Side-chain variation in a minibinder against an AMIN domain-containing protein

A methionine, carried on the loop between two β-strands, is the landmark of the site examined here. The target is an AMIN domain-containing protein from Chloroflexota, possibly a single domain of it, and its partner is a 67-residue minibinder. All structures and binding outcomes below are computed, and none has been measured.

Target sequence: MPPSSQELDAPEDNPNKEFFFPDLEELNISKLPPEEVRILKLAAEPYPDGTRVRINLDMTPYQMRPHLDMVLLNPQGKVIADVSIIEPMAWKQEFTVHLREARQDGEYKLAIRLFYPPRDEEDPKLFRLDIPVENTDFKELTFEISEGGA

Starting binder sequence: SIYEIEITLPGKFTEETYIIYRFPDENGNLVEARFDPADYPDDVPVIVTLLDEDGNPVELQIIVRYR

Predicted complex (target, then binder):
Amino acid sequence: MPPSSQELDAPEDNPNKEFFFPDLEELNISKLPPEEVRILKLAAEPYPDGTRVRINLDMTPYQMRPHLDMVLLNPQGKVIADVSIIEPMAWKQEFTVHLREARQDGEYKLAIRLFYPPRDEEDPKLFRLDIPVENTDFKELTFEISEGGA
Amino acid sequence: SIYEIEITLPGKFTEETYIIYRFPDENGNLVEARFDPADYPDDVPVIVTLLDEDGNPVELQIIVRYR
């Protein structure tokens, strides 16, 4: 449950936050069907403190909203963060993820899959995530965290 | 200890969507947060209390930014 403080922080002076910039640009963007949707940009930039990483993700504007599963692996190959994004409205995403292990030198790996899972036949609001599906797209990258900066 | 995730989006969502963020806590127990970014105010830290897989409380700071 999101904290109730969000009501206090969604004041009237934020109606322009609904400015989606649905702005004509988004409304007029040519959107593509699921089989054409790709991860166009994936970047991971560690913060100087060595405890956080900024992740940027750009996707093809889409007619149907996909699912995304993103995993972050430490140098030992252990999953230290897993982010699922379910049917995002925005095809551009930026995250900062906290690394919870003691700082360590080494090569980290970020992997992301973009896919369209089947819906449950009895309840179309649900997805059959237990059924393996082919990734519509998959990207991975590595980045290095060196001795803690300061 | 406070765990943190920050999300920056080009605009506020009008339809339901959500993020599932999973991470191990300091004891290696899995913590899962499920939230809709649209429920969060712009650039204001919100602390939520979650339970890890063993039922222990864990605090997560969520920050959503709209640019």

In the starting model, the binder's first strand pairs with the target backbone at E94 and T96, and its second strand pairs at D82, S84 and I86. The binder loop joining these strands lies against the target's methionine, M89, and its neighbour A90. Each variant is made from, and compared with, the parent sequence, meaning the best design up to that point. All mutations are in the binder.

Variant 1. L9Q/Y21Q alters both pairing strands, where L9 grazes target Q93 and Y21 rests on target V83. The pair is predicted to destabilize the complex strongly. No reliable pose emerges, so new contacts cannot be assigned. Polar glutamine probably makes a poor substitute for a ring lying on valine, although the two mutations cannot be judged separately.

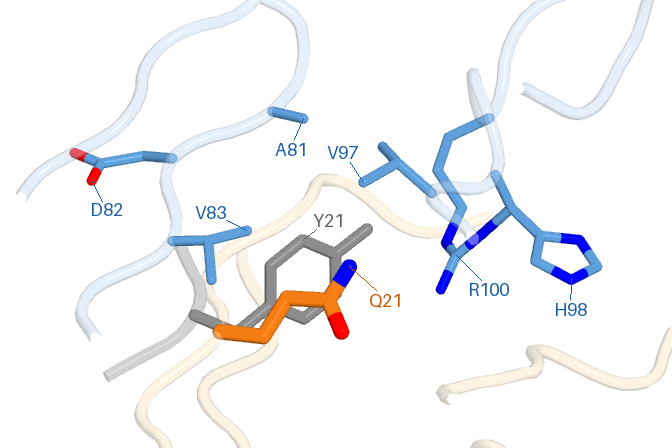
Y21Q is shown near target V83, V97 and H98, with the old side chain in gray, the new one in orange and target residues in blue. Dashes in these pictures mark polar contacts in a single prediction; the description keeps to bonds found in a majority of the models.

Variant 2. F13Y adds a hydroxyl to a loop phenylalanine that lies against target M89 and A90. The model predicts a less stable complex and cannot place the binder with confidence. A larger, more polar side chain may be unwelcome beside these nonpolar residues.

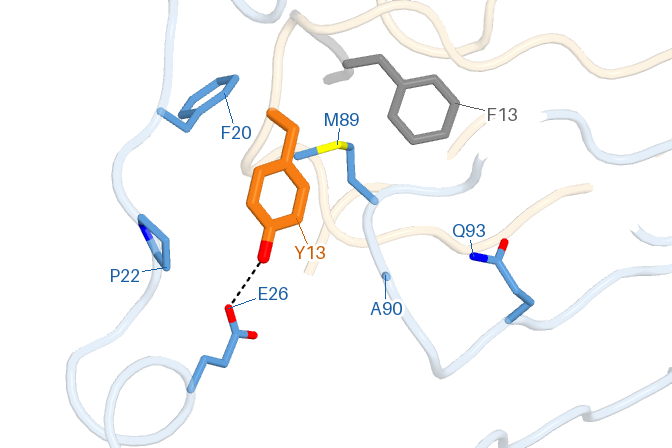
F13Y is shown with target F20, M89 and A90 among its neighbours.

Variant 3. R22A truncates a second-strand arginine that pairs through its backbone with target D82, packs against it, forms a salt bridge to it and hydrogen-bonds to target S84. A large destabilization is predicted, and the binding geometry becomes uncertain. Alanine can still pair through its backbone, so the likely loss is the long, positive side chain that complements the aspartate.

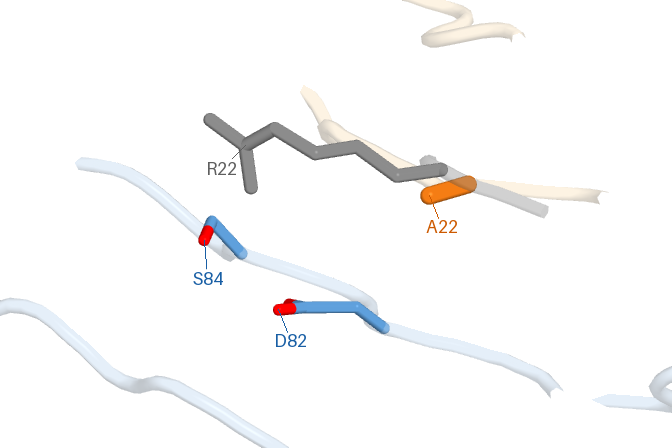
R22A is laid onto the parent's pose, beside target D82 and S84.

Variant 4. In the binder loop, E15P replaces a glutamate that forms a salt bridge with target R65 and leans on target M89. This mutation is predicted to destabilize the complex. There is no dependable pose to inspect, but proline lacks the charge and restricts the backbone, and either could contribute.

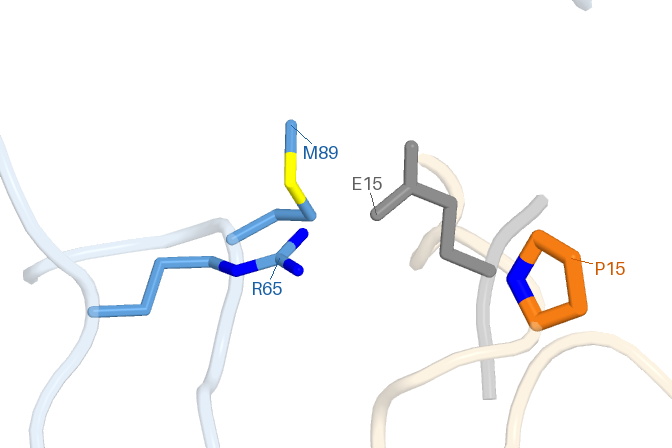
E15P is shown with target R65 and M89.

Variant 5. I47V shortens a fourth-strand residue that has no persistent contact with the target. The computed complex is destabilized, and its arrangement is unresolved. Interface contacts do not explain this result, though packing within the binder might.

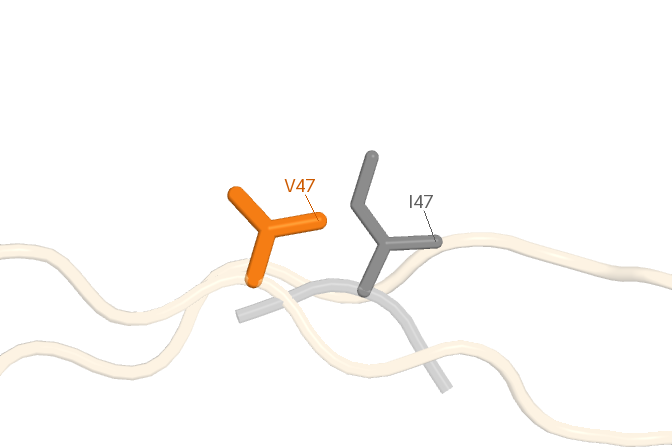
I47V is shown with no target residue close enough to draw.

Variant 6. E6T/D42Q removes two negative charges. E6, in the first strand, pairs with the backbone of target T96 and packs against it, whereas D42 occupies a loop without lasting target contact. Together the mutations are predicted to destabilize the complex, leaving no trustworthy pose. The shorter threonine may cover T96 less well, but its share of the effect is unknown.

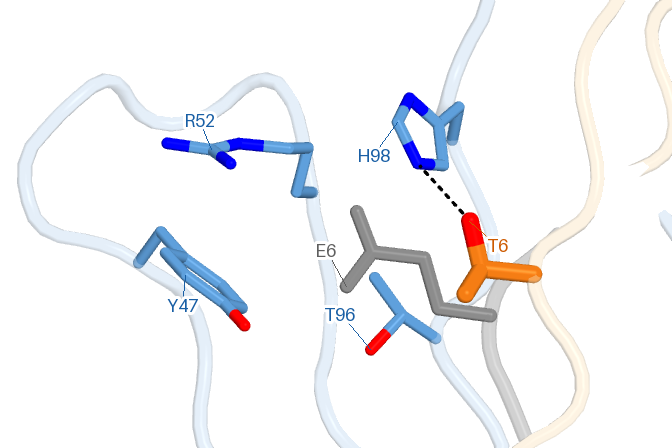
E6T is shown with target Y47, R52, T96 and H98.

Variant 7. Y40N exchanges a loop tyrosine, which makes no regular contact with the target, for a small amide. The prediction is a strongly destabilized complex with no settled geometry. No lost contact accounts for this, and one possibility is that the ring supports the binder's own fold.

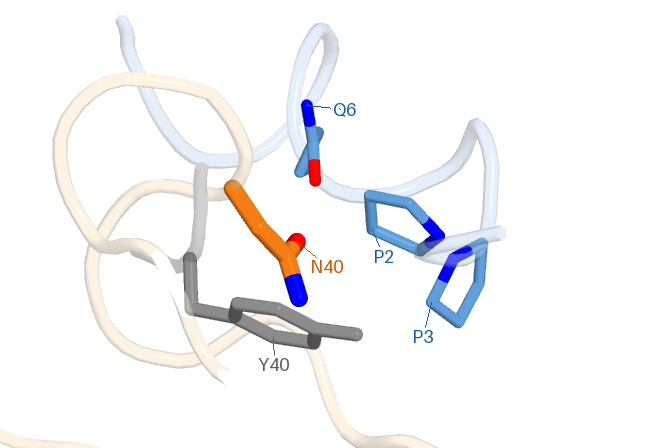
Y40N is superimposed on the parent's pose, with target P2, P3 and Q6.

Variant 8. I5L/G11F changes a first-strand isoleucine that only brushes target T96 and a loop glycine with no consistent partner. The pair is predicted to stabilize the complex, and both mutations enter the parent sequence. L5 lightly touches target T96 and V97, F11 settles against target F20, M89 and A90, and binder S1 gains a hydrogen bond to target R100. Covering a nonpolar patch with the new ring is a plausible cause, although neither mutation is tested alone.

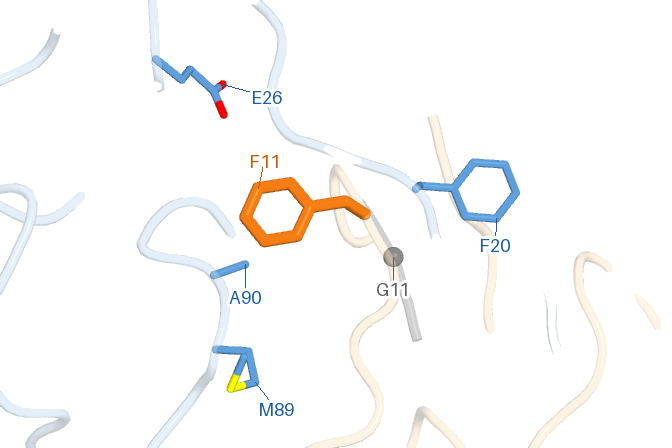
G11F is shown with target F20, E26, M89 and A90.

Variant 9. K12P replaces a loop lysine that, in the current parent sequence, makes only glancing contact with target F19. It is predicted to destabilize the complex severely, and the binder cannot be reliably positioned. So slight a contact hardly explains the loss, which suggests that proline at this position distorts the loop.

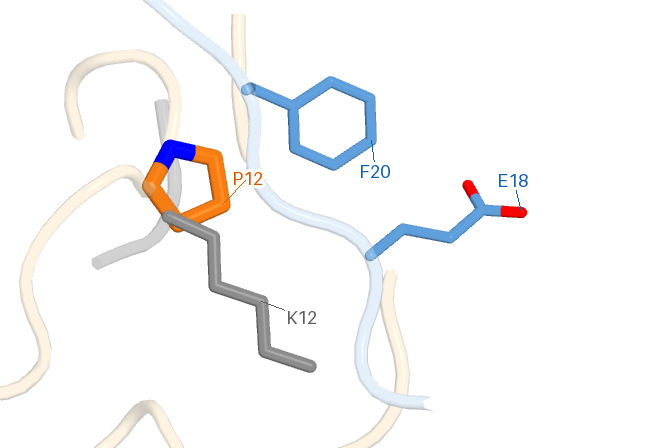
K12P is laid onto the parent's pose, near target E18 and F20.

Variant 10. P10D/D39P removes a loop proline that sits on target A90 and introduces one in another loop, where D39 has no sustained target contact. Modelled stability falls sharply, with no credible pose. A carboxylate beside alanine may be costly, and either mutation could alter the shape of its loop.

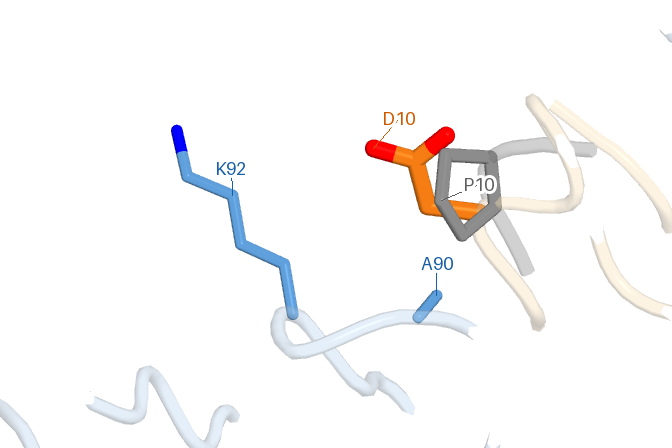
P10D is shown with target A90 and K92.

Variant 11. T49S removes a methyl group from a fourth-strand residue that does not steadily touch the target. The mutation is predicted to stabilize the complex strongly and is carried forward. S49 likewise has no regular target partner, but the pose shifts: binder F13 gains contact with target P88, while binder I19 loses its packing against target I85 and F95. The effect is presumably indirect, and these contacts do not account for its size.

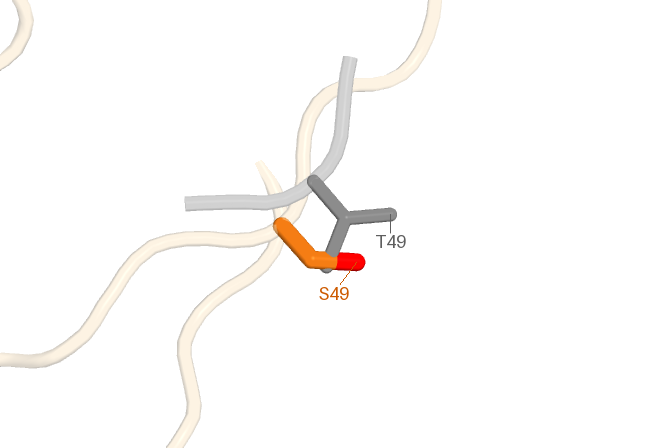
T49S is shown without target residues, as none lies near enough.

Variant 12. I7V trims the first-strand isoleucine that rests against target F95. Destabilization is predicted. V7 still reaches F95, and in a shifted pose binder T17 hydrogen-bonds to the backbone of target I86, while binder I19 and R22 pack against target F95 and D82, respectively. These additions do not explain a loss, but valine may fill the space beside F95 less completely.

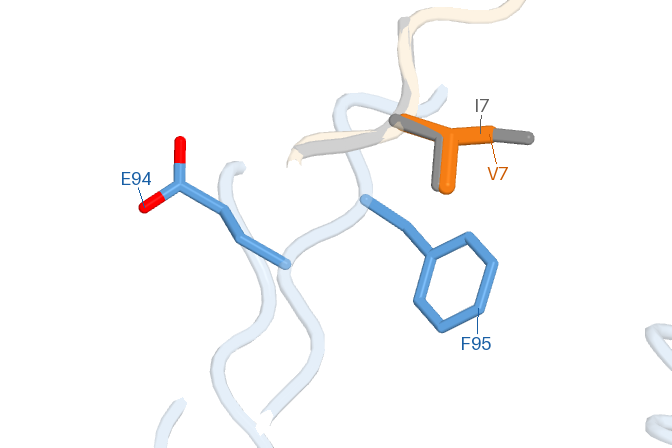
I7V is shown with target E94 and F95, the old binder laid onto the new pose.

Variant 13. F13P replaces the loop phenylalanine, which now contacts target P88, M89 and A90. The change is predicted to stabilize the complex and joins the parent sequence. P13 only skims M89, and binder R67 loses its salt bridge to target E94. However, binder T17 gains a hydrogen bond to the backbone of target I86, and binder I19 again meets target I85 and F95. Proline may favor a loop shape that seats the second strand better, outweighing the contacts of the aromatic ring.

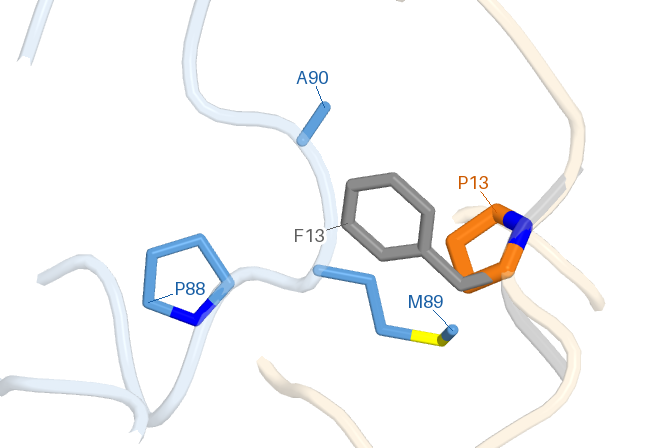
F13P is shown with target P88, M89 and A90.

Variant 14. E4K/E6Y replaces two first-strand glutamates that both hydrogen-bond to target H98. E4 also packs against that histidine, and E6 pairs with and rests on target T96. The combination is predicted to destabilize the complex. Both new side chains touch H98 and the T96 contacts persist, but the hydrogen bonds to H98 disappear, as does the contact of binder I19 with target I85. The histidine appears to prefer acidic hydrogen-bond partners to packing alone.

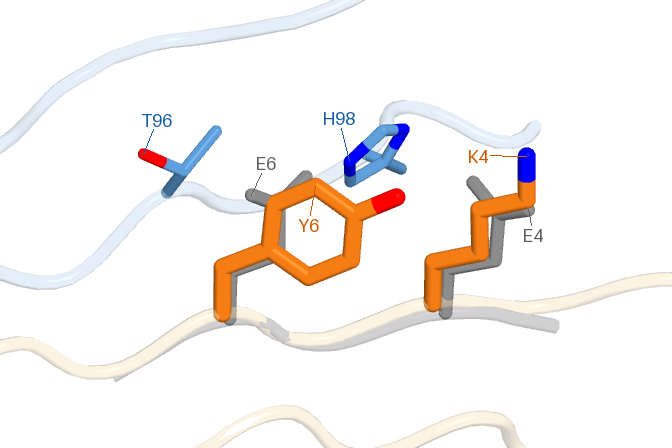
E4K and E6Y are shown with target T96 and H98.

Variant 15. L5V/F23E alters two strand residues with marginal contacts, L5 to target T96 and V97, and F23 to target I80. The complex is computed to be far less stable, and no pose is well defined. Such light contacts offer little explanation. Charging a nonpolar position or shortening the leucine might instead disturb the binder's internal packing.

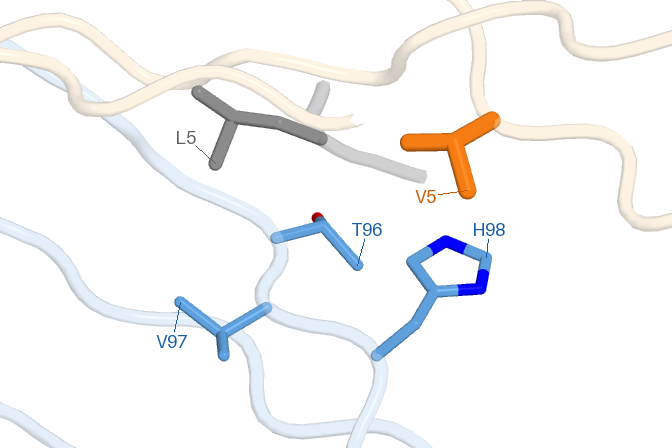
L5V is placed on the parent's pose, with target T96, V97 and H98.

Variant 16. I20L/R22E changes the second strand, where I20 lies across target S84 and I86, and R22 forms its salt bridge to target D82 and hydrogen bond to S84. Strong destabilization is predicted. Backbone pairing survives at both positions, but L20 no longer reaches I86, and E22 loses both side-chain bonds while bringing a negative charge close to D82. Repulsion in place of a salt bridge is a likely cause, consistent with R22A, though I20L may contribute.

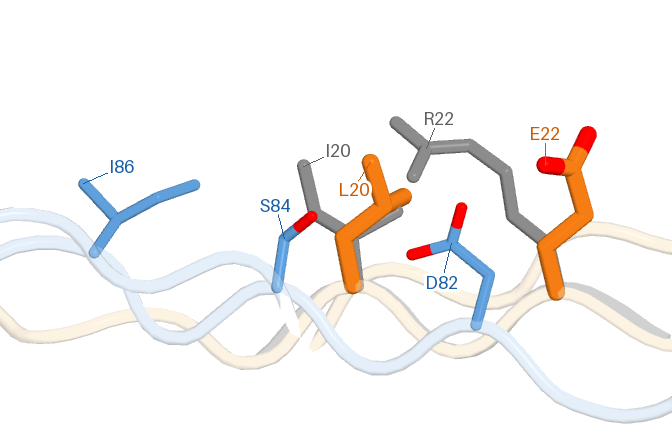
I20L and R22E are shown with target D82, S84 and I86.

Variant 17. E6I/F11I substitutes isoleucine for the glutamate that engages target T96 and H98 and for the phenylalanine that covers target M89 and A90. The pair is predicted to destabilize the complex greatly. I6 keeps the T96 contacts but loses the H98 hydrogen bond, and I11 has no lasting hold on the target. The pose also shifts, parting binder I19 from target I85 and F95. Isoleucine probably lacks both the polarity useful at position 6 and the reach useful at position 11, although the two costs cannot be separated.

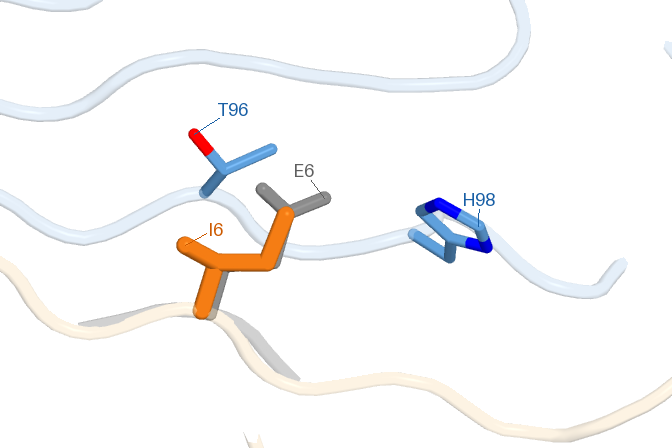
E6I is shown with target T96 and H98.

Variant 18. I2V shortens a residue near the binder's N-terminus that lightly touches target R100. Predicted stability is essentially unchanged, so the parent sequence is retained. V2 makes a backbone hydrogen bond to R100, and the extra carbon of isoleucine seems to matter little.

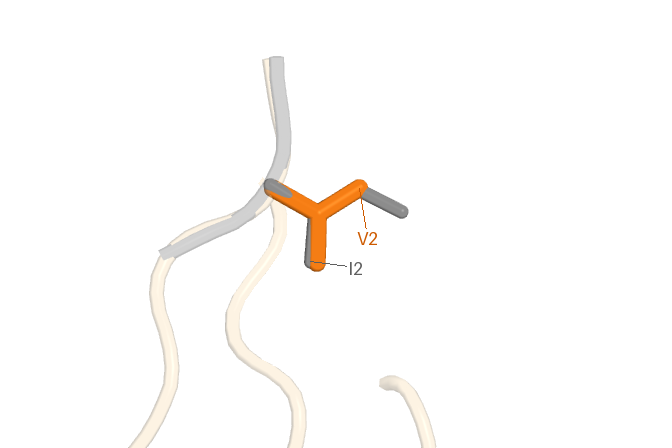
I2V is shown with no target residue within drawing range.

The best design overall is variant 13, which carries I5L/G11F/F13P/T49S. Its complex is predicted to be far more stable than that of the starting binder, and its interface is modelled with confidence.

Final binder sequence: SIYELEITLPFKPTEETYIIYRFPDENGNLVEARFDPADYPDDVPVIVSLLDEDGNPVELQIIVRYR

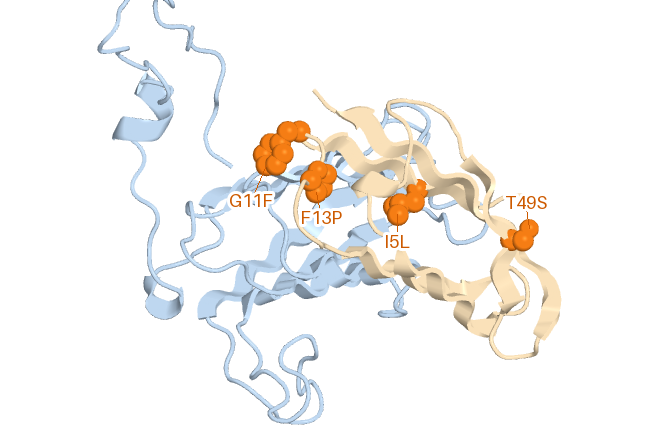
The whole final complex is shown with the target in pale blue, the binder in pale orange and the side chains that differ from the start as orange spheres.

The predictions favor a binder that pairs with both target strands, through positions 6 and 8 on one side and 18, 20 and 22 on the other, and that matches the nearby side chains. The preferred polar partners are arginine at 22 for target D82 and S84, glutamate at 15 for target R65, and probably glutamates at 4 and 6 for target H98. Nonpolar packing comes from binder I7 and I19 at target F95, binder Y18 and I20 at target I86, and binder Y21 at target V83. Around target M89 and A90, the favored binder loop carries phenylalanine at 11 and prolines at 10 and 13.

The predictions disfavor removing or reversing the charge at 22, proline at 12 or 15, tyrosine at 13 and valine at 7. They also depend on binder positions outside the interface, where they favor serine at 49 and the retention of Y40 and I47.